# Designing a minibinder for a bacterial nucleotidyltransferase

Target nucleotidyltransferase: MVIDDIRIATIDEIIAMKVDVVQRGGRKKDFWDLHHFINQYSFKQMLMLHLLRYPYNHEAEIIKANFSDFTHADDDFDPICLKGNYWEFIKEDLKDFVD

Starting binder: MSEEARRRFVALVRRARELAREARRASGEERERILAELREVVSQIAEILKESFGEASAVDADYRYSDDYVELLVNAGEGWIPLVDYSNQ

The two are predicted to dock like this:
Amino acid sequence: MVIDDIRIATIDEIIAMKVDVVQRGGRKKDFWDLHHFINQYSFKQMLMLHLLRYPYNHEAEIIKANFSDFTHADDDFDPICLKGNYWEFIKEDLKDFVD
Amino acid sequence: MSEEARRRFVALVRRARELAREARRASGEERERILAELREVVSQIAEILKESFGEASAVDADYRYSDDYVELLVNAGEGWIPLVDYSNQ
């Protein structure tokens, strides 16, 4: 999408890019950003979006495993708006989302 | 997805985009021939996607068109989304 000669990433592109970050190992911010879309997109749709953007670097099984692997993110900095209970709800939602 | 399937997927997507661009500029019989080839190409994309997504029958690739546009689409089994062209990046 182009507005005033500047290309603005679509929501589909943003999701694909965030999924790619999670494939490499996500931080709390990355999981938080993806959590915003779980009621609008299925996990399969997110996998499809990633495949379209990154066909040579798409590993669906790694993405699936990493969507519910919070070992790196658990030690990450907690933003002021991400209290411990909220982060725990995000993790639970993401585990259900990929099942 | 095997490396061979990835290369074929990328090649087919590039071909589908080329055909869509040509169809947008064409009319009459020329446009009909281009759309016929596009249908064959998107059918092959769908075959690769079904293999990758576990043979779900609802996984698919297609296009829609009118006199002044052609839009490429994919479906992961839960609805149609645009097959976005990232080749200009």

All structures here, and all judgments of whether a substitution strengthens, weakens or maintains binding, are computed rather than measured.

## Mutant 1

Would a binder with E to L at position 78 and Q to F at position 89 bind less well than the starting design?

Prediction: Yes, far less well.

In the starting binder, loop residue E78 hydrogen-bonds to target S42 and, through its backbone, to target Q45. Binder Q89 hydrogen-bonds to target E13 and R53. The mutant has no reliable modelled pose. Neither new side chain can hydrogen-bond, a plausible cause, though their effects cannot be separated.

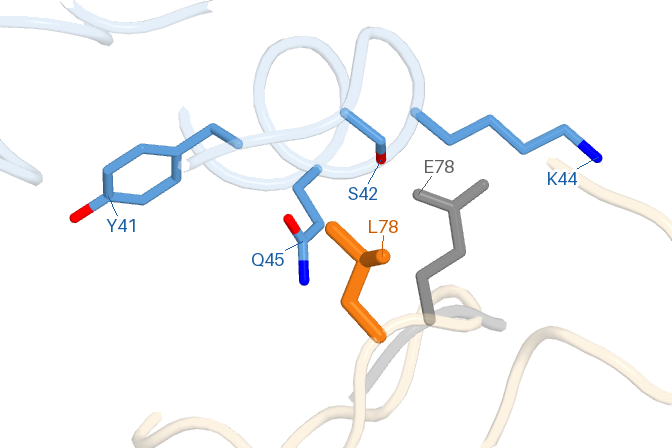
E to L at binder position 78 near target Y41, S42, K44 and Q45, with the old side chain gray, the new one orange and target residues blue. Each close-up shows one of several predicted models, with close polar atoms joined by dashes; only those that persist from model to model count as bonds in the text.

## Mutant 2

How does a mutant with A to Q at position 76 and I to W at position 81 compare in affinity with the running best?

Prediction: It falls far short.

The binder's loop residue A76 nestles against target K44, Q45 and M48, while its strand residue I81 meets target L49. Both substitutions add bulk against the same target helix, so crowding may explain why no convincing complex emerges.

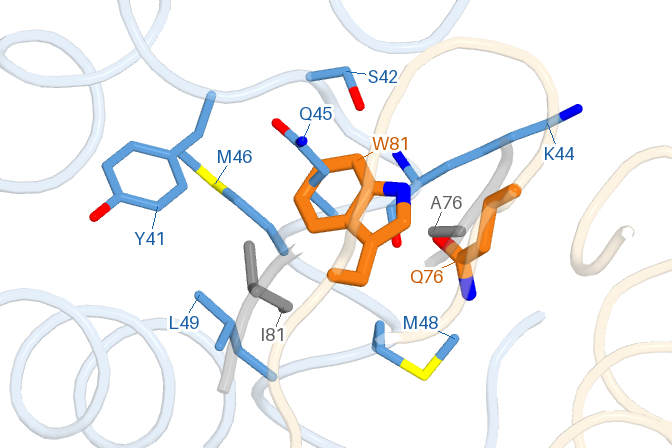
A to Q at position 76 and I to W at position 81, near target K44, Q45, M48 and L49.

## Mutant 3

Up, down or flat: where does binding go after F to L at position 9 and Y to I at position 63?

Prediction: Sharply down.

F9, in the binder's first helix, covers a hydrophobic patch of target L51, L52 and P55. Binder Y63, in the first strand, has no lasting target contact. The mutant's placement is uncertain. Leucine may cover the patch poorly, though the strand substitution could also disturb the fold.

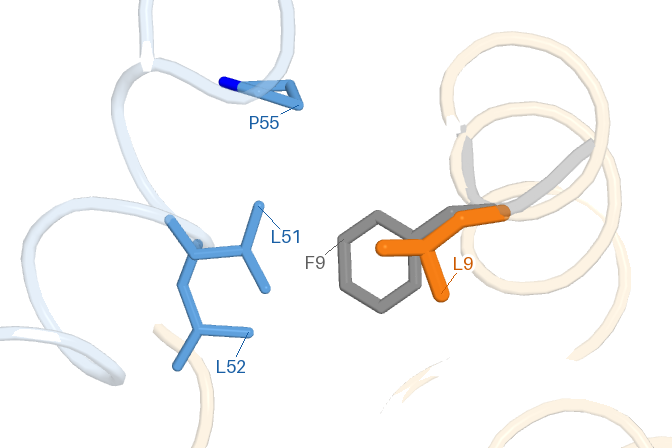
F to L at position 9, near target L51, L52 and P55.

## Mutant 4

Does A to K at position 76 raise, lower or preserve binding?

Prediction: It lowers it greatly.

This substitution alone leaves the binder without a dependable pose. Alanine's methyl group fits against target K44, Q45 and M48. Lysine probably needs more room, and its positive charge may also be unwelcome beside target K44.

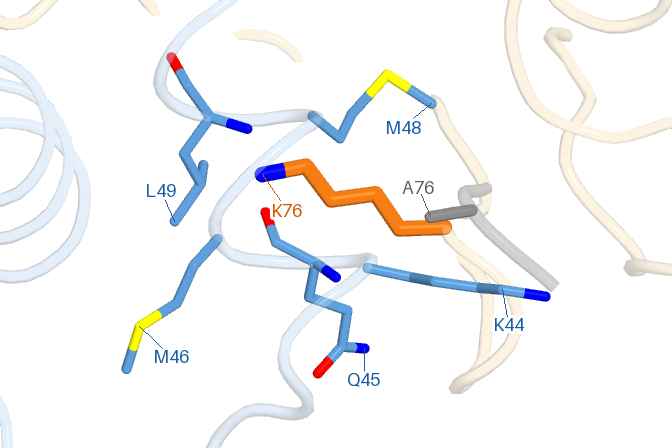
A to K at position 76, near target K44, Q45 and M48.

## Mutant 5

Does the binder lose affinity with E to D at position 78?

Prediction: No, it gains affinity.

Aspartate keeps the hydrogen bond to target S42 but gives up the packing there and the backbone bond to target Q45. Elsewhere, binder V84 now meets target D12. The same negative charge on a shorter side chain may seat the loop more comfortably. This mutant becomes the running best, and D78 is carried forward.

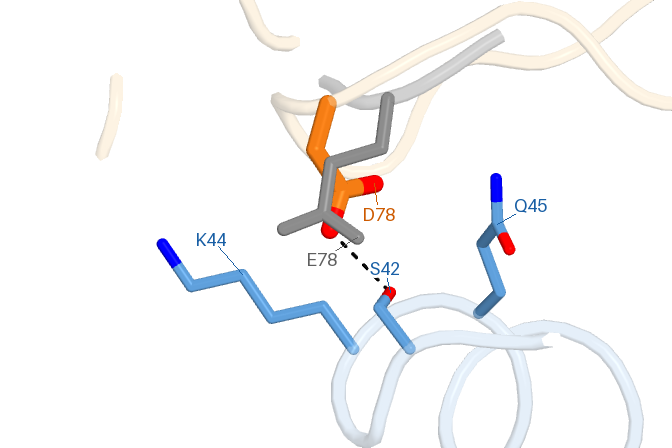
E to D at position 78, near target S42, K44 and Q45.

## Mutant 6

Would G to S at position 79, together with Q to Y at position 89, give weaker binding than the running best?

Prediction: Yes, much weaker.

Binder G79 only grazes target Q45, and the binder's terminal Q89 hydrogen-bonds to target E13 and R53. The mutant cannot be placed with confidence. Serine may restrict a loop that relies on glycine's flexibility, or tyrosine may fail to replace glutamine's bonds.

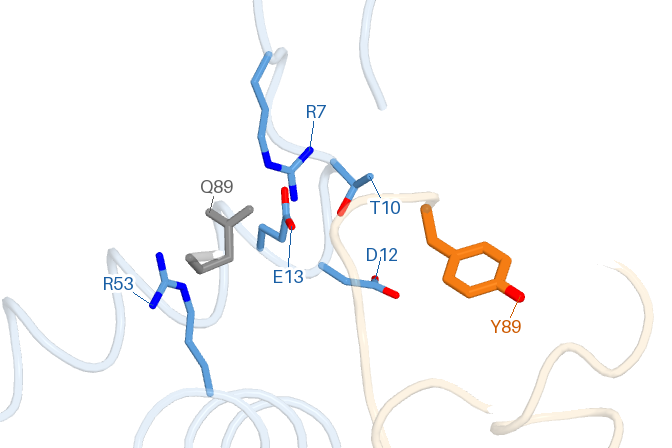
Q to Y at position 89, near target R7, D12, E13 and R53.

## Mutant 7

How does affinity compare with the running best after F to W at position 53 and G to H at position 79?

Prediction: It is far lower.

F53, in the binder's second helix, rests on target L47 and M48, while binder G79 brushes target Q45. No trustworthy pose is found for the mutant. Either the larger indole or the added imidazole ring could be hard to accommodate along this target helix.

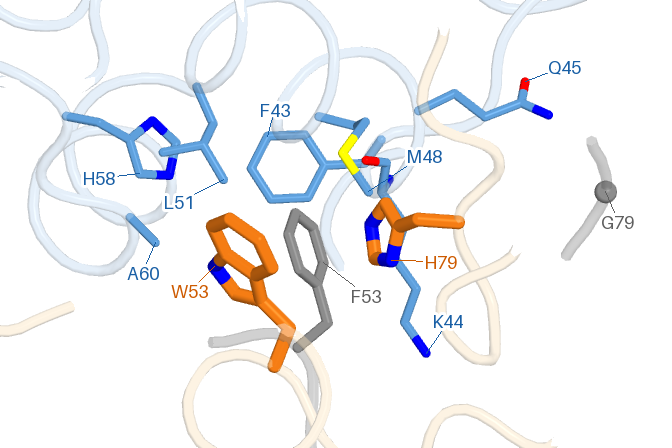
F to W at position 53 and G to H at position 79, near target K44, Q45, M48 and L51.

## Mutant 8

Is binding up, down or flat after A to L at position 76?

Prediction: Down, by a wide margin.

In the running best, A76 sits against target K44 and M48; with leucine, the binding arrangement is unresolved. Leucine is uncharged, so repulsion cannot explain both this result and that of lysine. Limited space fits both, and is consistent with the glutamine in mutant 2.

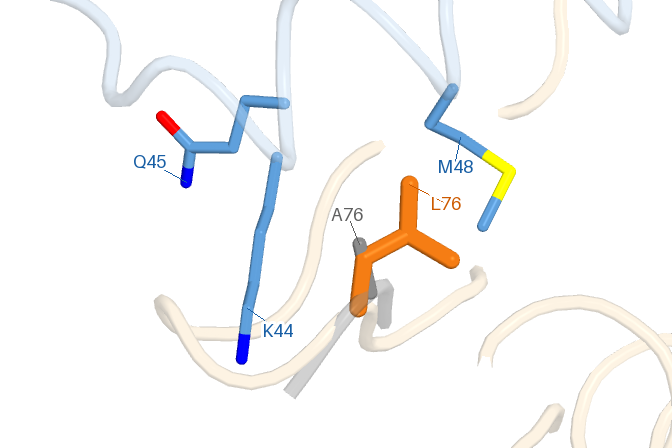
A to L at position 76, near target K44, Q45 and M48.

## Mutant 9

Is binding raised, lowered or preserved by V to N at position 84?

Prediction: It is greatly lowered.

The binder's loop residue V84 lies against target D12. Asparagine could in principle donate a hydrogen bond to that acid, yet the mutant has no well-defined pose. Valine's compact, branched shape may matter more here than a possible polar partner.

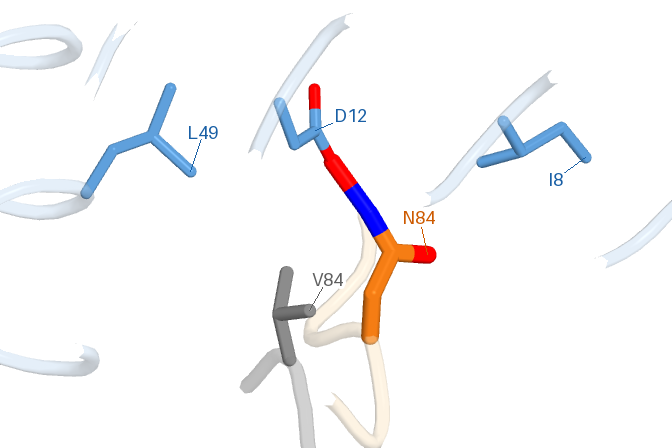
V to N at position 84, near target I8, D12 and L49.

## Mutant 10

Does a mutant with V to A at position 42 and L to I at position 83 lose affinity?

Prediction: Yes, a great deal.

Binder V42, in the second helix, makes no persistent target contact, while binder L83 reaches from a loop to target L52. The modelled complex is too uncertain to interpret. Alanine might loosen the binder's own packing, or isoleucine might shift the loop; this pair cannot tell us which.

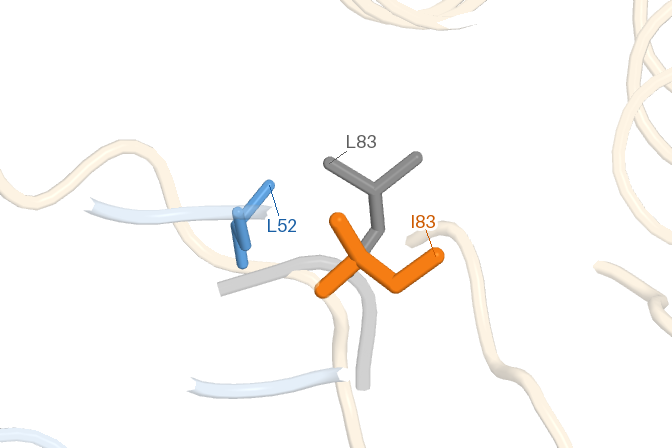
L to I at position 83, near target L52.

## Mutant 11

Would a mutant with E to I at position 3 and L to I at position 83 bind less well than the running best?

Prediction: No, it would bind better.

In the binder's first helix, E3 only skims target Y56, whereas I3 packs against it, plausibly because a hydrocarbon side chain suits the aromatic ring. Binder I83 keeps the contact with target L52.

Other contacts rearrange. Binder F53 moves from target L47 and M48 to L51, and binder L49 leaves target M48. Binder A76 gains target Q45, and binder D78 gains target K44. This comparison alone cannot credit either substitution, and both are carried into the new running best.

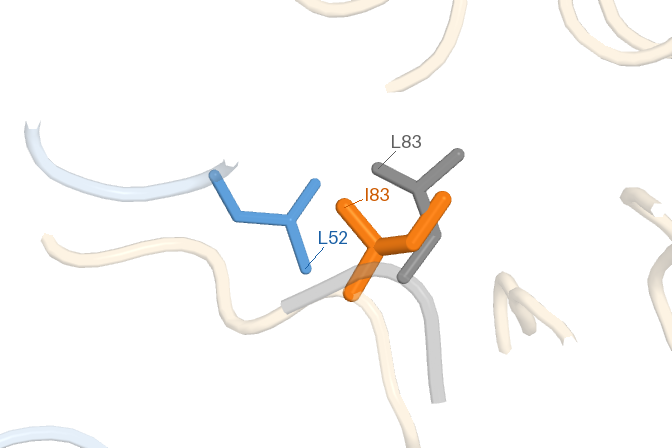
L to I at position 83, beside target L52.

## Mutant 12

How does the mutant with F to I at position 9 compare in affinity with the running best?

Prediction: It falls far below it.

Binder F9 now lies on target L51 and L52. Isoleucine is also hydrophobic, but yields no credible pose. Hydrophobicity alone therefore seems insufficient: spanning these leucines may take the reach and flat face of a ring.

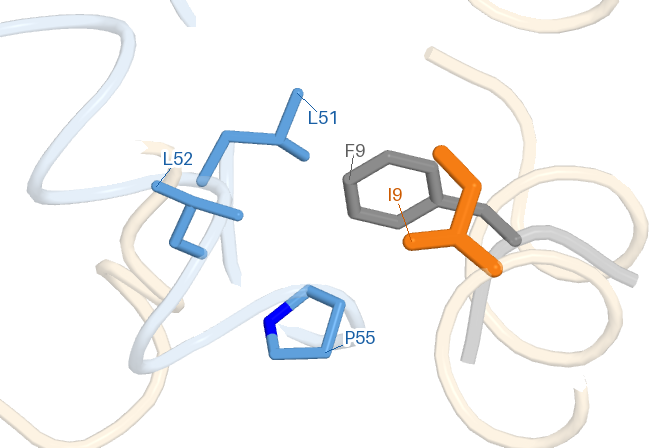
F to I at position 9, near target L51, L52 and P55.

## Mutant 13

Up, down or flat: what happens to binding after I to E at position 3?

Prediction: It goes steeply down.

Restoring glutamate removes the isoleucine that rests on target Y56, and the binder's position becomes uncertain. Because binder I83 stays, this reversal isolates position 3. I3 is important to the running best's predicted binding, probably through nonpolar packing, while I83 shows no benefit without it.

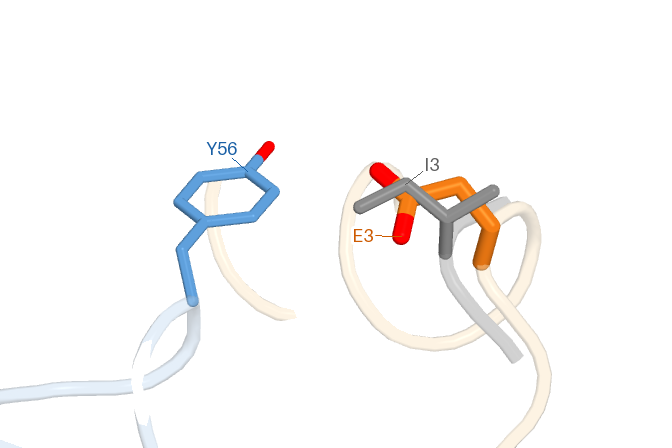
I to E at position 3, near target Y56.

## Mutant 14

Does V to I at position 10 raise, lower or preserve binding?

Prediction: It lowers it.

Either side chain in the binder's first helix touches target P55 and Y56. The losses lie nearby: binder M1 leaves target L51, and binder R6 loses its packing on target Y56 and its salt bridge to target E59. The extra carbon may nudge the helix away from its best fit.

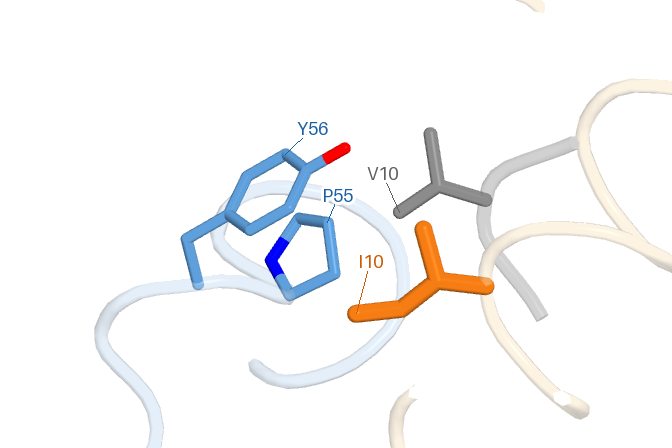
V to I at position 10, near target P55 and Y56.

## Mutant 15

Is affinity lost with F to L at position 9 alone?

Prediction: Yes, and the loss is large.

Without the ring that covers target L51 and L52, no reliable complex is obtained. Unlike mutant 3, this one leaves binder Y63 intact, so the leucine is sufficient for the loss in this design. As with isoleucine, a smaller aliphatic side chain seems a poor stand-in for phenylalanine.

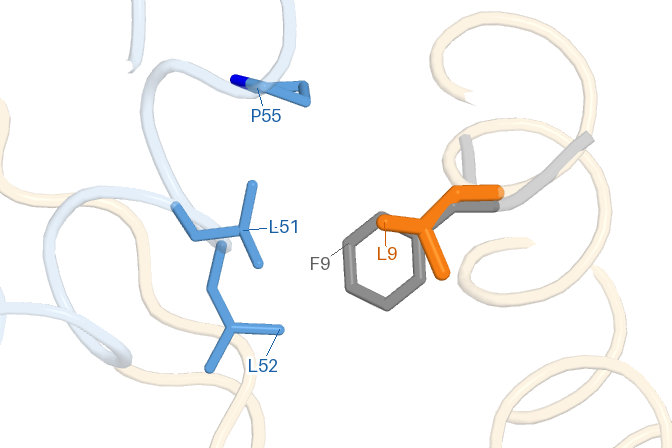
F to L at position 9, beside target L51, L52 and P55.

## Mutant 16

Would the mutant with D to E at position 78 bind less well than the running best?

Prediction: Yes, far less well.

Glutamate keeps the hydrogen bond to target S42 and trades packing on target K44 for packing and a backbone bond with Q45. Binder A76 loses target Q45, while binder L49 and F53 regain target M48, and F53 also regains target L47. These contacts do not readily explain so large a drop, but the preference for the shorter acid agrees with mutant 5.

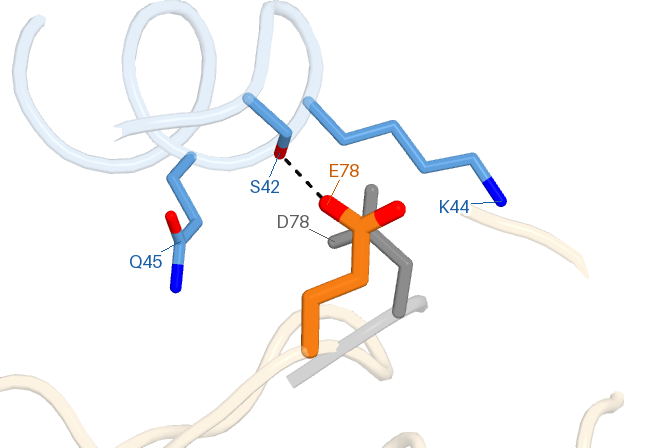
D to E at position 78, near target S42, K44 and Q45.

## Mutant 17

With I to V at position 81, how does affinity compare with the running best?

Prediction: It is much lower.

I81, in the binder's third strand, spans target Q45, M48 and L49. Valine keeps the outer contacts but no longer reaches M48. Binder F53 picks up target L47 and M48, and binder F9 picks up target P55, apparently without compensating. Isoleucine's extra carbon probably fills useful space against the methionine.

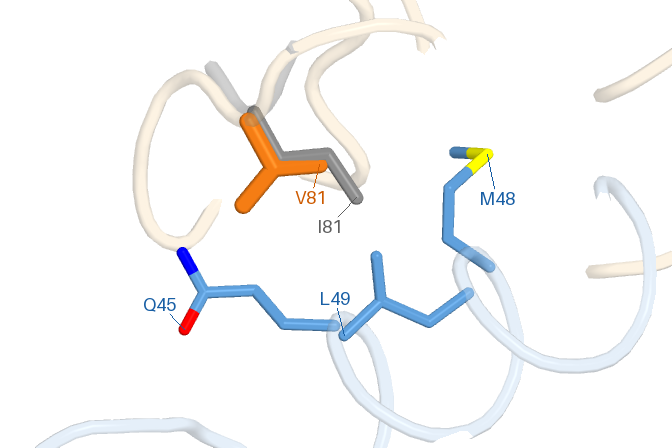
I to V at position 81, near target Q45, M48 and L49.

## Mutant 18

Does binding go up, go down or stay flat after M to G at position 1?

Prediction: It goes far down.

The binder's N-terminal methionine leans on target L51, while glycine keeps no stable target contact. Binder L49 regains target M48, but that seems not to make up for the lost hydrophobic cover. Glycine may also make the terminus more mobile.

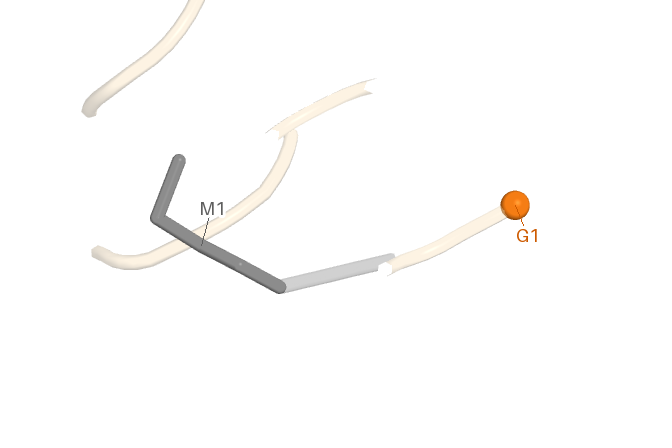
M to G at binder position 1, with no target residue close enough to be drawn.

## The overall best design

Mutant 11 is the overall best and is predicted to bind far better than the starting design. It carries E to I at position 3, E to D at position 78 and L to I at position 83.

Final binder: MSIEARRRFVALVRRARELAREARRASGEERERILAELREVVSQIAEILKESFGEASAVDADYRYSDDYVELLVNAGDGWIPIVDYSNQ

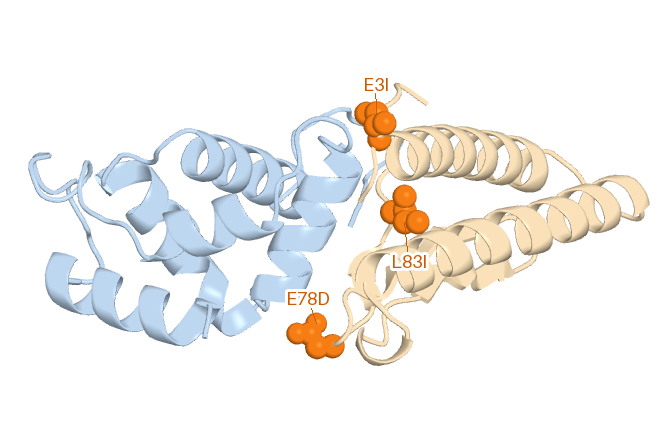
The whole final complex, with the target pale blue, the binder pale orange and the side chains that differ from the start as orange spheres.

## What this target wants from a binder

The predictions favor close hydrophobic cover of the target helix bearing M48, L49, L51 and L52. Binder M1, F9 and I81 supply much of it, and the smaller replacements tried at each fare badly. Binder F53, V74 and I83 also touch this surface, though their individual roles are less clear.

At the target's P55 and Y56 loop, the predictions favor isoleucine over glutamate at binder position 3 and valine over isoleucine at position 10. Binder R6, never substituted, hydrogen-bonds to the backbone of target P55 and H58 and forms a salt bridge with target E59.

Near target S42, K44 and Q45, short side chains are favored: alanine at binder position 76 and a hydrogen-bonding aspartate at 78. Beside target D12, valine is preferred to asparagine at binder position 84.

The predictions argue against adding bulk at binder positions 10 and 76, lengthening the acid at 78, removing the ring at 9, trimming positions 1 and 81, or making positions 3 and 84 polar. On this surface, even a difference of one carbon can change predicted binding greatly.